The starting design was a 90-residue minibinder against a sigma-70 family RNA polymerase sigma factor from Clostridium. Every structure and outcome described here comes from computational prediction, and none from experiment.

Target sequence: MSSRIKDKKIENIVSMYYADMQNAEAYESKVRYYNENKHRMKRDFTKEIQDIKEIVSEIRFKNKHLEEIINSLAPEEKKYVELKYKCKFSVTQIEDKMYIKDRSYYRIRKKILNHLDSALYLN

Starting design: MKKLLKGVSSQPFAPDLTEKDFEKIFEEVFNELEKKGAIKKGKTLLSDEQMKEIIRKIVEKNLKKLKIKLNPKHIDFSIDYLLFRAKRMA

The predicted pose of the binder on its target:
Amino acid sequence: MSSRIKDKKIENIVSMYYADMQNAEAYESKVRYYNENKHRMKRDFTKEIQDIKEIVSEIRFKNKHLEEIINSLAPEEKKYVELKYKCKFSVTQIEDKMYIKDRSYYRIRKKILNHLDSALYLN
Amino acid sequence: MKKLLKGVSSQPFAPDLTEKDFEKIFEEVFNELEKKGAIKKGKTLLSDEQMKEIIRKIVEKNLKKLKIKLNPKHIDFSIDYLLFRAKRMA
Repeated sequence: MSSRIKDKKIENIVSMYYADMQNAEAYESKVRYYNENKHRMKRDFTKEIQDIKEIVSEIRFKNKHLEEIINSLAPEEKKYVELKYKCKFSVTQIEDKMYIKDRSYYRIRKKILNHLDSALYLN
Repeated sequence: MKKLLKGVSSQPFAPDLTEKDFEKIFEEVFNELEKKGAIKKGKTLLSDEQMKEIIRKIVEKNLKKLKIKLNPKHIDFSIDYLLFRAKRMA
């Protein structure tokens, strides 16, 4: 598999991770809303709450290893990963927010992708 | 097998493993655990270590067939995840 194709697949994995974590947070907020408002509601939402908790549990377990890998990154690398894959900022926007230029940008990107590749694959 | 989650996929941890292949591996895992008496009526009758050994053999066999080489720590995670799913479905 060429390094460009593998890099794109790894980038998609990180993007899906943040989408999953945002979905889990939204589900958790919904459970909090039900719990905080249960005395004002005319019906019992216990089944819906349990179903949501099962969904959240699956999302968080599925992503546990990738979360550990991302958490192992240096602070600057974590900021890059968040800006690029969670916030989906452009190269120029990331350079502005991180106070870096092209050389540092592509060095950080390469280091992160190599780290993720090593954590997922036997090379 | 419950379809509880939209977009739940094997792809985040194995880019070369399709969702279809992952679900096939999981079905093989679940069936083998039932056959060996490890899981019965929502109960687990073997230790986690015993079940993980069964799962490891199935995972390694399938990854070899698919020509996928994963980091050993990621394989350990995949085994933990498959056990987690098997317990929820039992």

The binder's third helix lay along a helical stretch of the target from E54 to H65. Binder F77, Y81 and F84 gathered around target F61, while binder Y81, R85 and R88 made polar contacts with target E58. The loop before that helix met the target's C-terminal residues, S118 to L122, and the binder's N-terminal loop reached from target I55 and K62 across to target K9 and Y121. Each variant was compared with the baseline, the leading design at that point.

## Variant 1: P12A, Y81H

Binder P12 rested against target K62, and binder Y81 touched target F61 and K62 while hydrogen-bonding to E58. Replacing both gave a much poorer predicted binder, with no reliable placement on the target. Histidine may be too short to do the tyrosine's job, though the proline change could also have contributed.

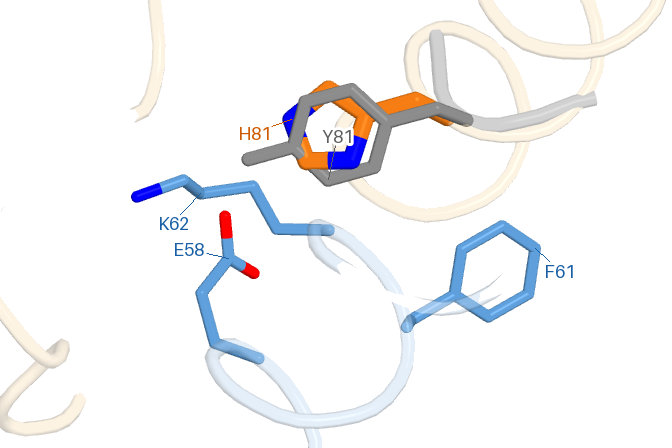
Y81H, overlaid on the earlier pose, with target E58, F61 and K62; in close-ups the old side chain is gray, the new one orange and the target's residues blue. In every panel, a dashed line is a polar contact in that particular model; the text goes by what most predictions agree on, which may be fewer bonds.

## Variant 2: L4V, L5F

In the binder's N-terminal loop, L4 made no lasting contact and L5 leaned on target I55 and E58. Predicted affinity was essentially unchanged, and the baseline stayed. Neither new side chain engaged the target, suggesting that the L5 contact was dispensable or was offset by gains elsewhere, such as a hydrogen bond from binder D16 to target Y121.

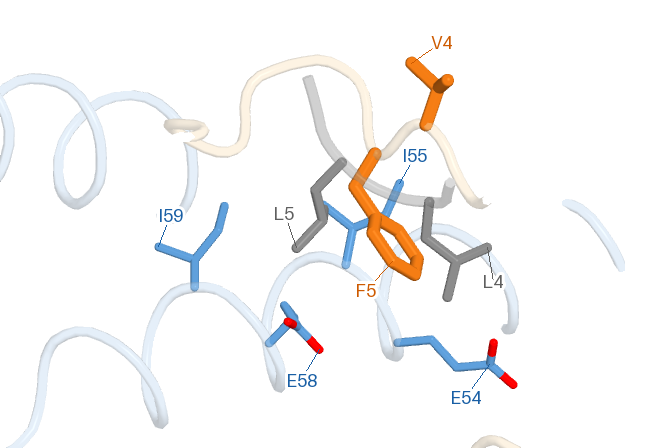
L5F and L4V with target E54, I55, E58 and I59.

## Variant 3: H74Y, F77H

Both changes fell in the third helix. Binder H74 touched target L120 and hydrogen-bonded to H65, and binder F77 lay against target F61, K62 and H65. Predicted binding was much stronger, and this became the baseline.

Y74 kept both neighbors without the hydrogen bond. H77 gave up F61 but hydrogen-bonded to the backbone of target K62, which a phenylalanine ring cannot do. Binder S9 and S10 also gained hydrogen bonds to target D20. A larger ring at 74 and a polar one at 77 plausibly suit this partly polar surface, but their effects were not separated.

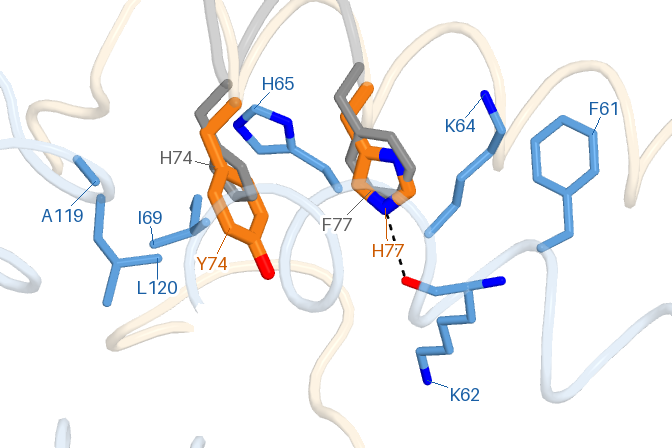
F77H and H74Y with target F61, K62, K64, H65, I69, A119 and L120.

## Variant 4: L70M, Y81N

Binder L70 only grazed target L120 to L122, while binder Y81 still spanned target E58, F61 and K62. Predicted affinity fell sharply, and no dependable complex emerged. Asparagine has neither tyrosine's ring nor its reach. Together with variant 1, this suggests that Y81 is an anchor, although it was never changed alone.

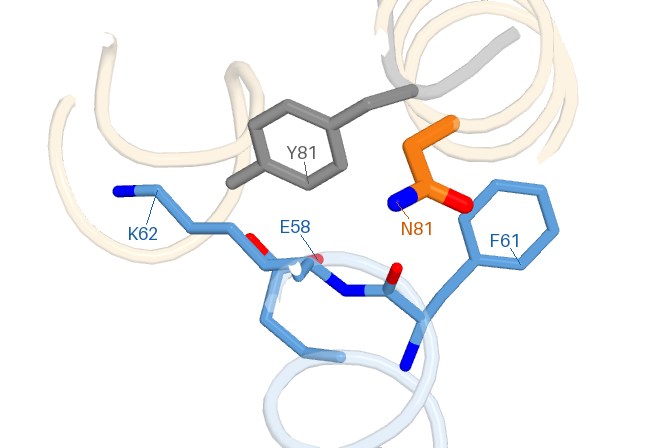
Y81N, overlaid on the earlier pose, with target E58, F61 and K62.

## Variant 5: P15L, K69S

Binder P15 nestled against target I13, L120 and Y121, and binder K69 formed a backbone hydrogen bond with target L122. The variant was a far poorer predicted binder. S69 preserved that bond, but L15 no longer held on to the target. The proline change is the likelier cause, since its compact, rigid ring may both fit this hydrophobic patch and shape the loop.

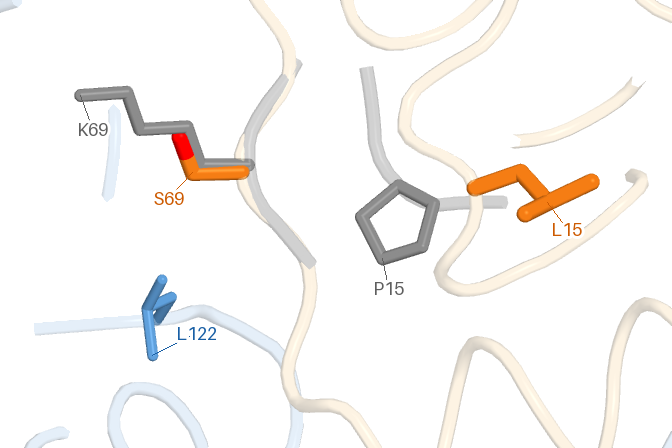
P15L and K69S with target L122, the old binder overlaid on the new pose.

## Variant 6: S9W, D16W, L70K

Binder S9 hydrogen-bonded to target D20 and touched K62, binder D16 formed a salt bridge with target K9, and binder L70 brushed the target's C-terminus. With all three replaced, predicted binding was much weaker and the binder's position uncertain. Bulky tryptophans may have crowded the loop, and W16 could not supply the negative charge, but the blame cannot be divided.

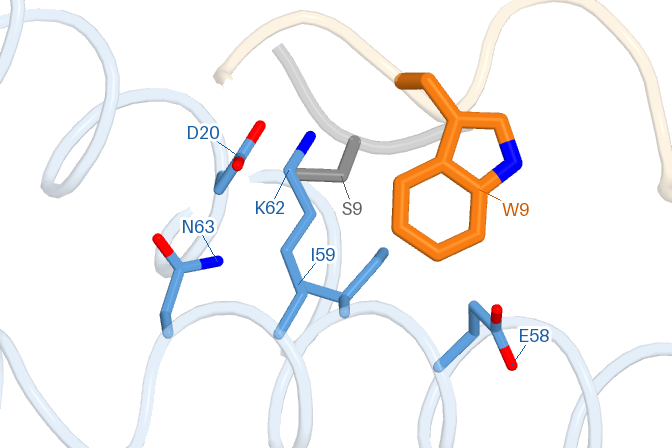
S9W with target D20, E58, I59, K62 and N63.

## Variant 7: P12G, K57P, K69R

Binder P12 now sat against target M16, binder K57 in the second helix had no regular target partner, and binder K69 was backbone-bonded to target L122. Predicted affinity rose, and all three changes were carried forward.

G12 lightly touched target K62, N63 and L66, P57 stayed out of the interface, and R69 kept the backbone bond. Binder Y74 gained target L66 and I69, while binder S9 lost its bond to target D20. Glycine may have let the loop resettle, allowing more hydrophobic contact nearby, though no single change can be credited.

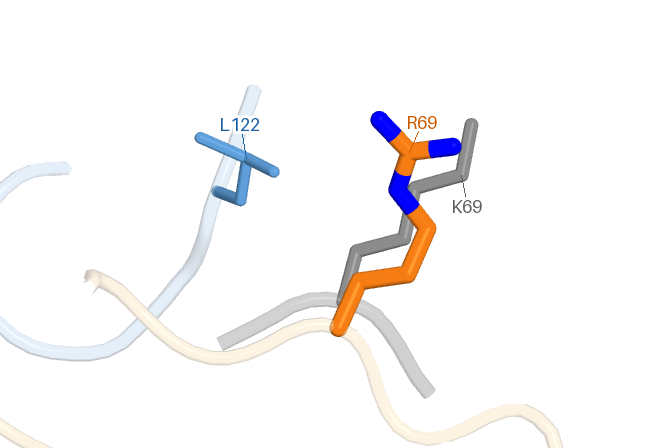
K69R with target L122.

## Variant 8: L5H, F13L

Binder L5 lay against target E58, and binder F13 just reached target K62. This pair made a poorer predicted binder. H5 touched target I55 instead, and L13 had no persistent contact. Despite some new contacts elsewhere, binder P15 lost target L120 and binder Y74 lost target L66, which may account for the decline.

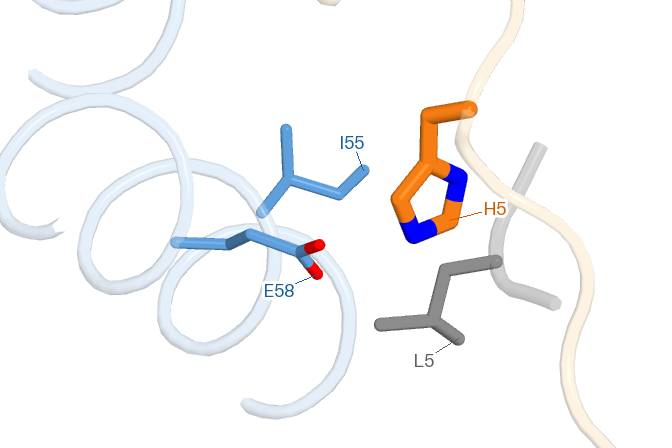
L5H with target I55 and E58, the old binder overlaid on the new pose.

## Variant 9: L5H, S78I

Binder L5, beside target E58, was changed again, now with binder S78, a third-helix residue outside the interface. Predicted binding was weaker. H5 only skimmed target E58, and I78 found no target partner. Binder Y74 lost target L66 and I69, so an indirect loosening of that patch is a possible explanation.

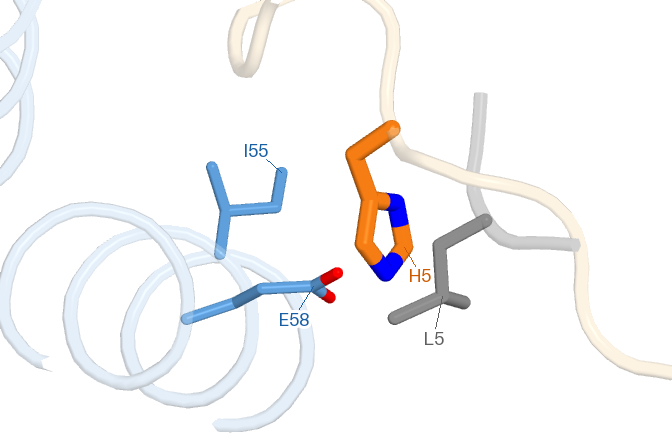
L5H with target I55 and E58, the old binder overlaid on the new pose.

## Variant 10: G12E, R69W

Binder G12 sat lightly against target K62, N63 and L66, and binder R69 shared a backbone hydrogen bond with target L122. Predicted affinity dropped steeply, leaving no trustworthy arrangement of the two chains. Glutamate may not fit where glycine did, or tryptophan may disturb a backbone pairing that lysine, serine and arginine all allowed.

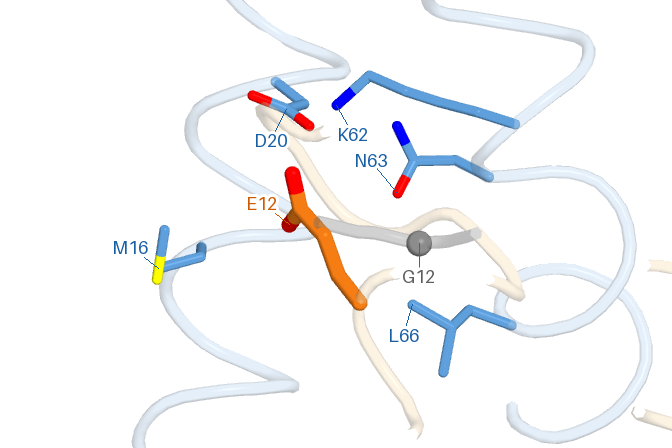
G12E, overlaid on the earlier pose, with target M16, D20, K62, N63 and L66.

## Variant 11: L5H, F13L, K41G, S78I

This variant combined the changes from variants 8 and 9 with one at binder K41, in a loop. Of the old residues, L5 touched target E58, F13 grazed target K62, and K41 and S78 made no lasting contact. The result was a better predicted binder and the new baseline.

L13 now settled against target K62, while H5, G41 and I78 stayed clear of the target. Binder V8 gained target I55, and binder S9 gained a backbone hydrogen bond to target K62, although binder D16 and L70 lost target Y121. The loop may have been better seated, but the contacts do not reveal why these changes succeeded together. K41G was never tested alone.

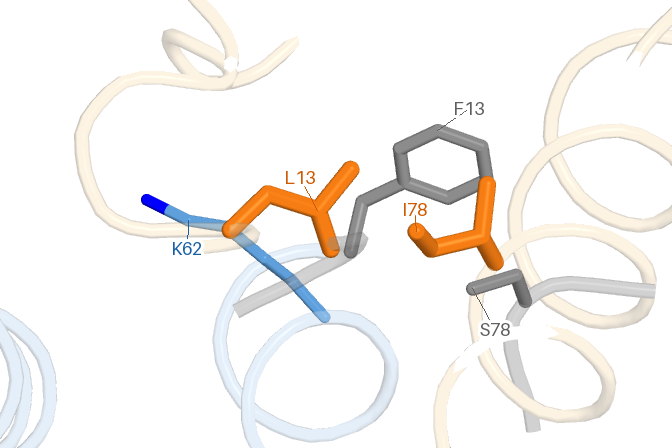
F13L and S78I with target K62.

## Variant 12: V8I, P15L, I75V

Binder V8 fitted against target I55, E58 and I59, with a backbone hydrogen bond to E58. Binder P15 covered target L120 and Y121, and binder I75 was not part of the interface. Predicted binding weakened greatly. I8 traded target I55 for K62 and lost the hydrogen bond, while L15 only brushed target I13. As in variant 5, leucine seemed unable to replace the proline, and the larger residue at 8 may have added to the cost.

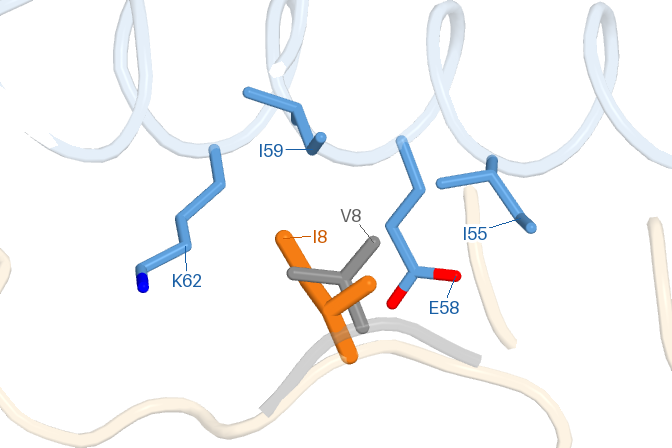
V8I with target I55, E58, I59 and K62.

## Variant 13: S10E, N71L, K73Y

Binder S10 and K73 made glancing contact with target K62 and H65, respectively. Binder N71 touched target A119 and L120 and hydrogen-bonded to the backbones of S118 and L120. Predicted affinity fell a long way.

E10 lost contact, Y73 lay against target H65, and L71 touched target A119 through L122 but kept neither hydrogen bond. Leucine has no amide to offer the target's backbone, and the broader contact probably could not make up for that.

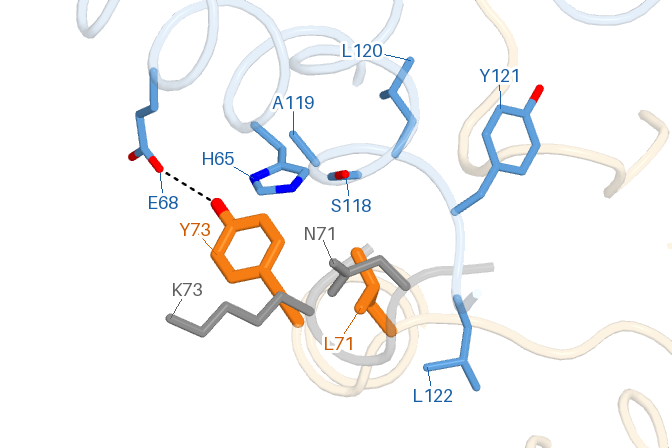
N71L and K73Y with target H65, E68 and S118 through L122.

## Variant 14: S9Q, L13D

Binder S9 hydrogen-bonded through its backbone to target K62, and binder L13 rested on the same lysine. These changes produced a much poorer predicted binder. Both new residues kept those contacts, but binder Q11 lost its backbone bond to target K62 and binder V8 lost target I55. Aspartate formed no salt bridge, which suggests that position 13 is better used to cover the lysine's hydrocarbon stem, although S9Q may share the blame.

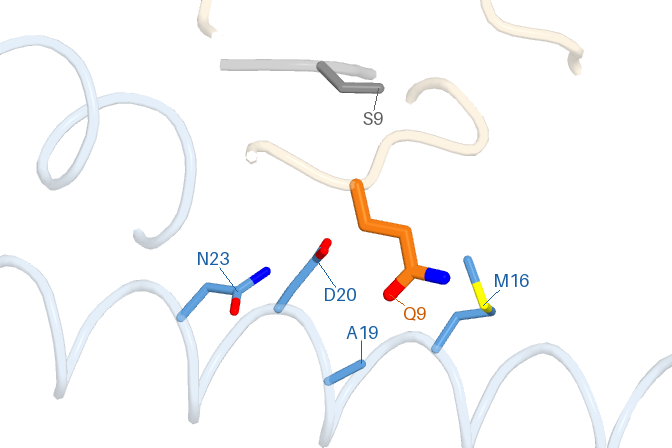
S9Q with target M16, A19, D20 and N23, the old binder overlaid on the new pose.

## Variant 15: P15L, N71M, P72F, H77Y

Binder P15 contacted target L120 and Y121, and binder P72 grazed target L122. Binder N71 hydrogen-bonded to the backbones of target S118 and L120, as binder H77 did to that of target K62. Predicted binding was far weaker, and the binder could not be placed with confidence. Losing two prolines and two hydrogen-bonding side chains at once offers several plausible causes.

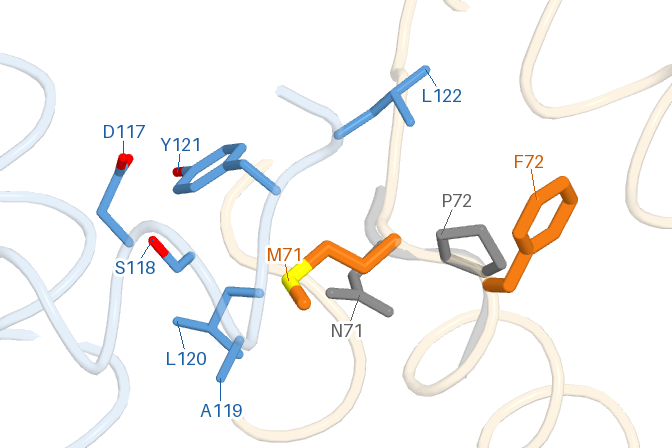
N71M and P72F, overlaid on the earlier pose, with target D117 through L122.

## Variant 16: G7K, L70Y

Binder G7 was only just in touch with target E58, as was binder L70 with target L120 to L122. Predicted affinity fell heavily, and no convincing binding arrangement remained. Such faint contacts do not explain the loss, but both residues may help shape their loops.

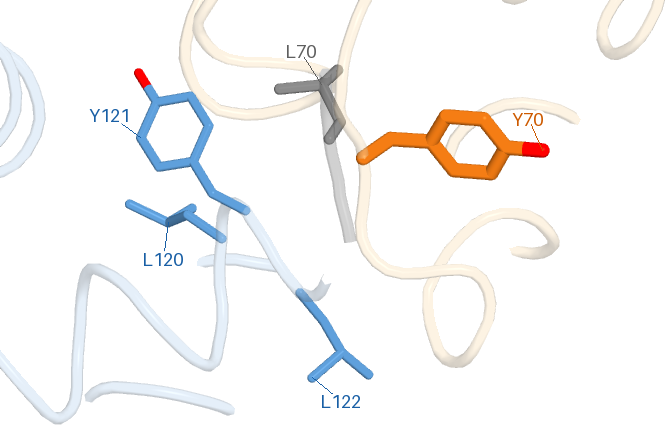
L70Y with target L120, Y121 and L122.

## The final design and what the target favors

Variant 11 was the best design overall and a far better predicted binder than the start. It carried L5H, P12G, F13L, K41G, K57P, K69R, H74Y, F77H and S78I.

Final design: MKKLHKGVSSQGLAPDLTEKDFEKIFEEVFNELEKKGAIKGGKTLLSDEQMKEIIRPIVEKNLKKLKIRLNPKYIDHIIDYLLFRAKRMA

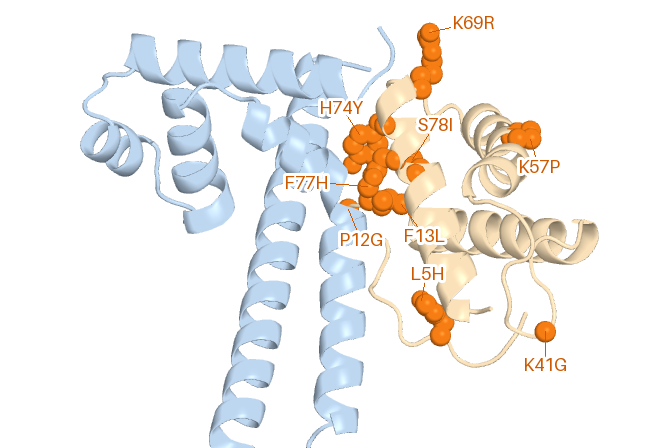
The whole final complex, with the target pale blue, the binder pale orange and side chains that differ from the start shown as orange spheres.

The predictions favor a binder helix with tyrosine at 74 against target H65, I69 and L120, histidine at 77 bonding to the target K62 backbone, and tyrosine at 81 spanning target E58, F61 and K62. Binder D80 and F84 flanked target F61, and binder R85 and R88 paired with target E58, though none of these was varied.

At the target's C-terminus, the predictions favor backbone pairing from binder 69, asparagine at 71, and proline at 15 against target L120 and Y121. The rest of the N-terminal loop fared best with valine at 8, serine at 9, glycine at 12, leucine at 13, and aspartate at 16 facing target K9.

They argue against shrinking binder Y81, replacing P15 with leucine, making position 71 hydrophobic, replacing L70, or adding bulk or charge at loop positions 7 to 10, 12 and 13. Every variant changed several residues, so these preferences are inferences from combinations.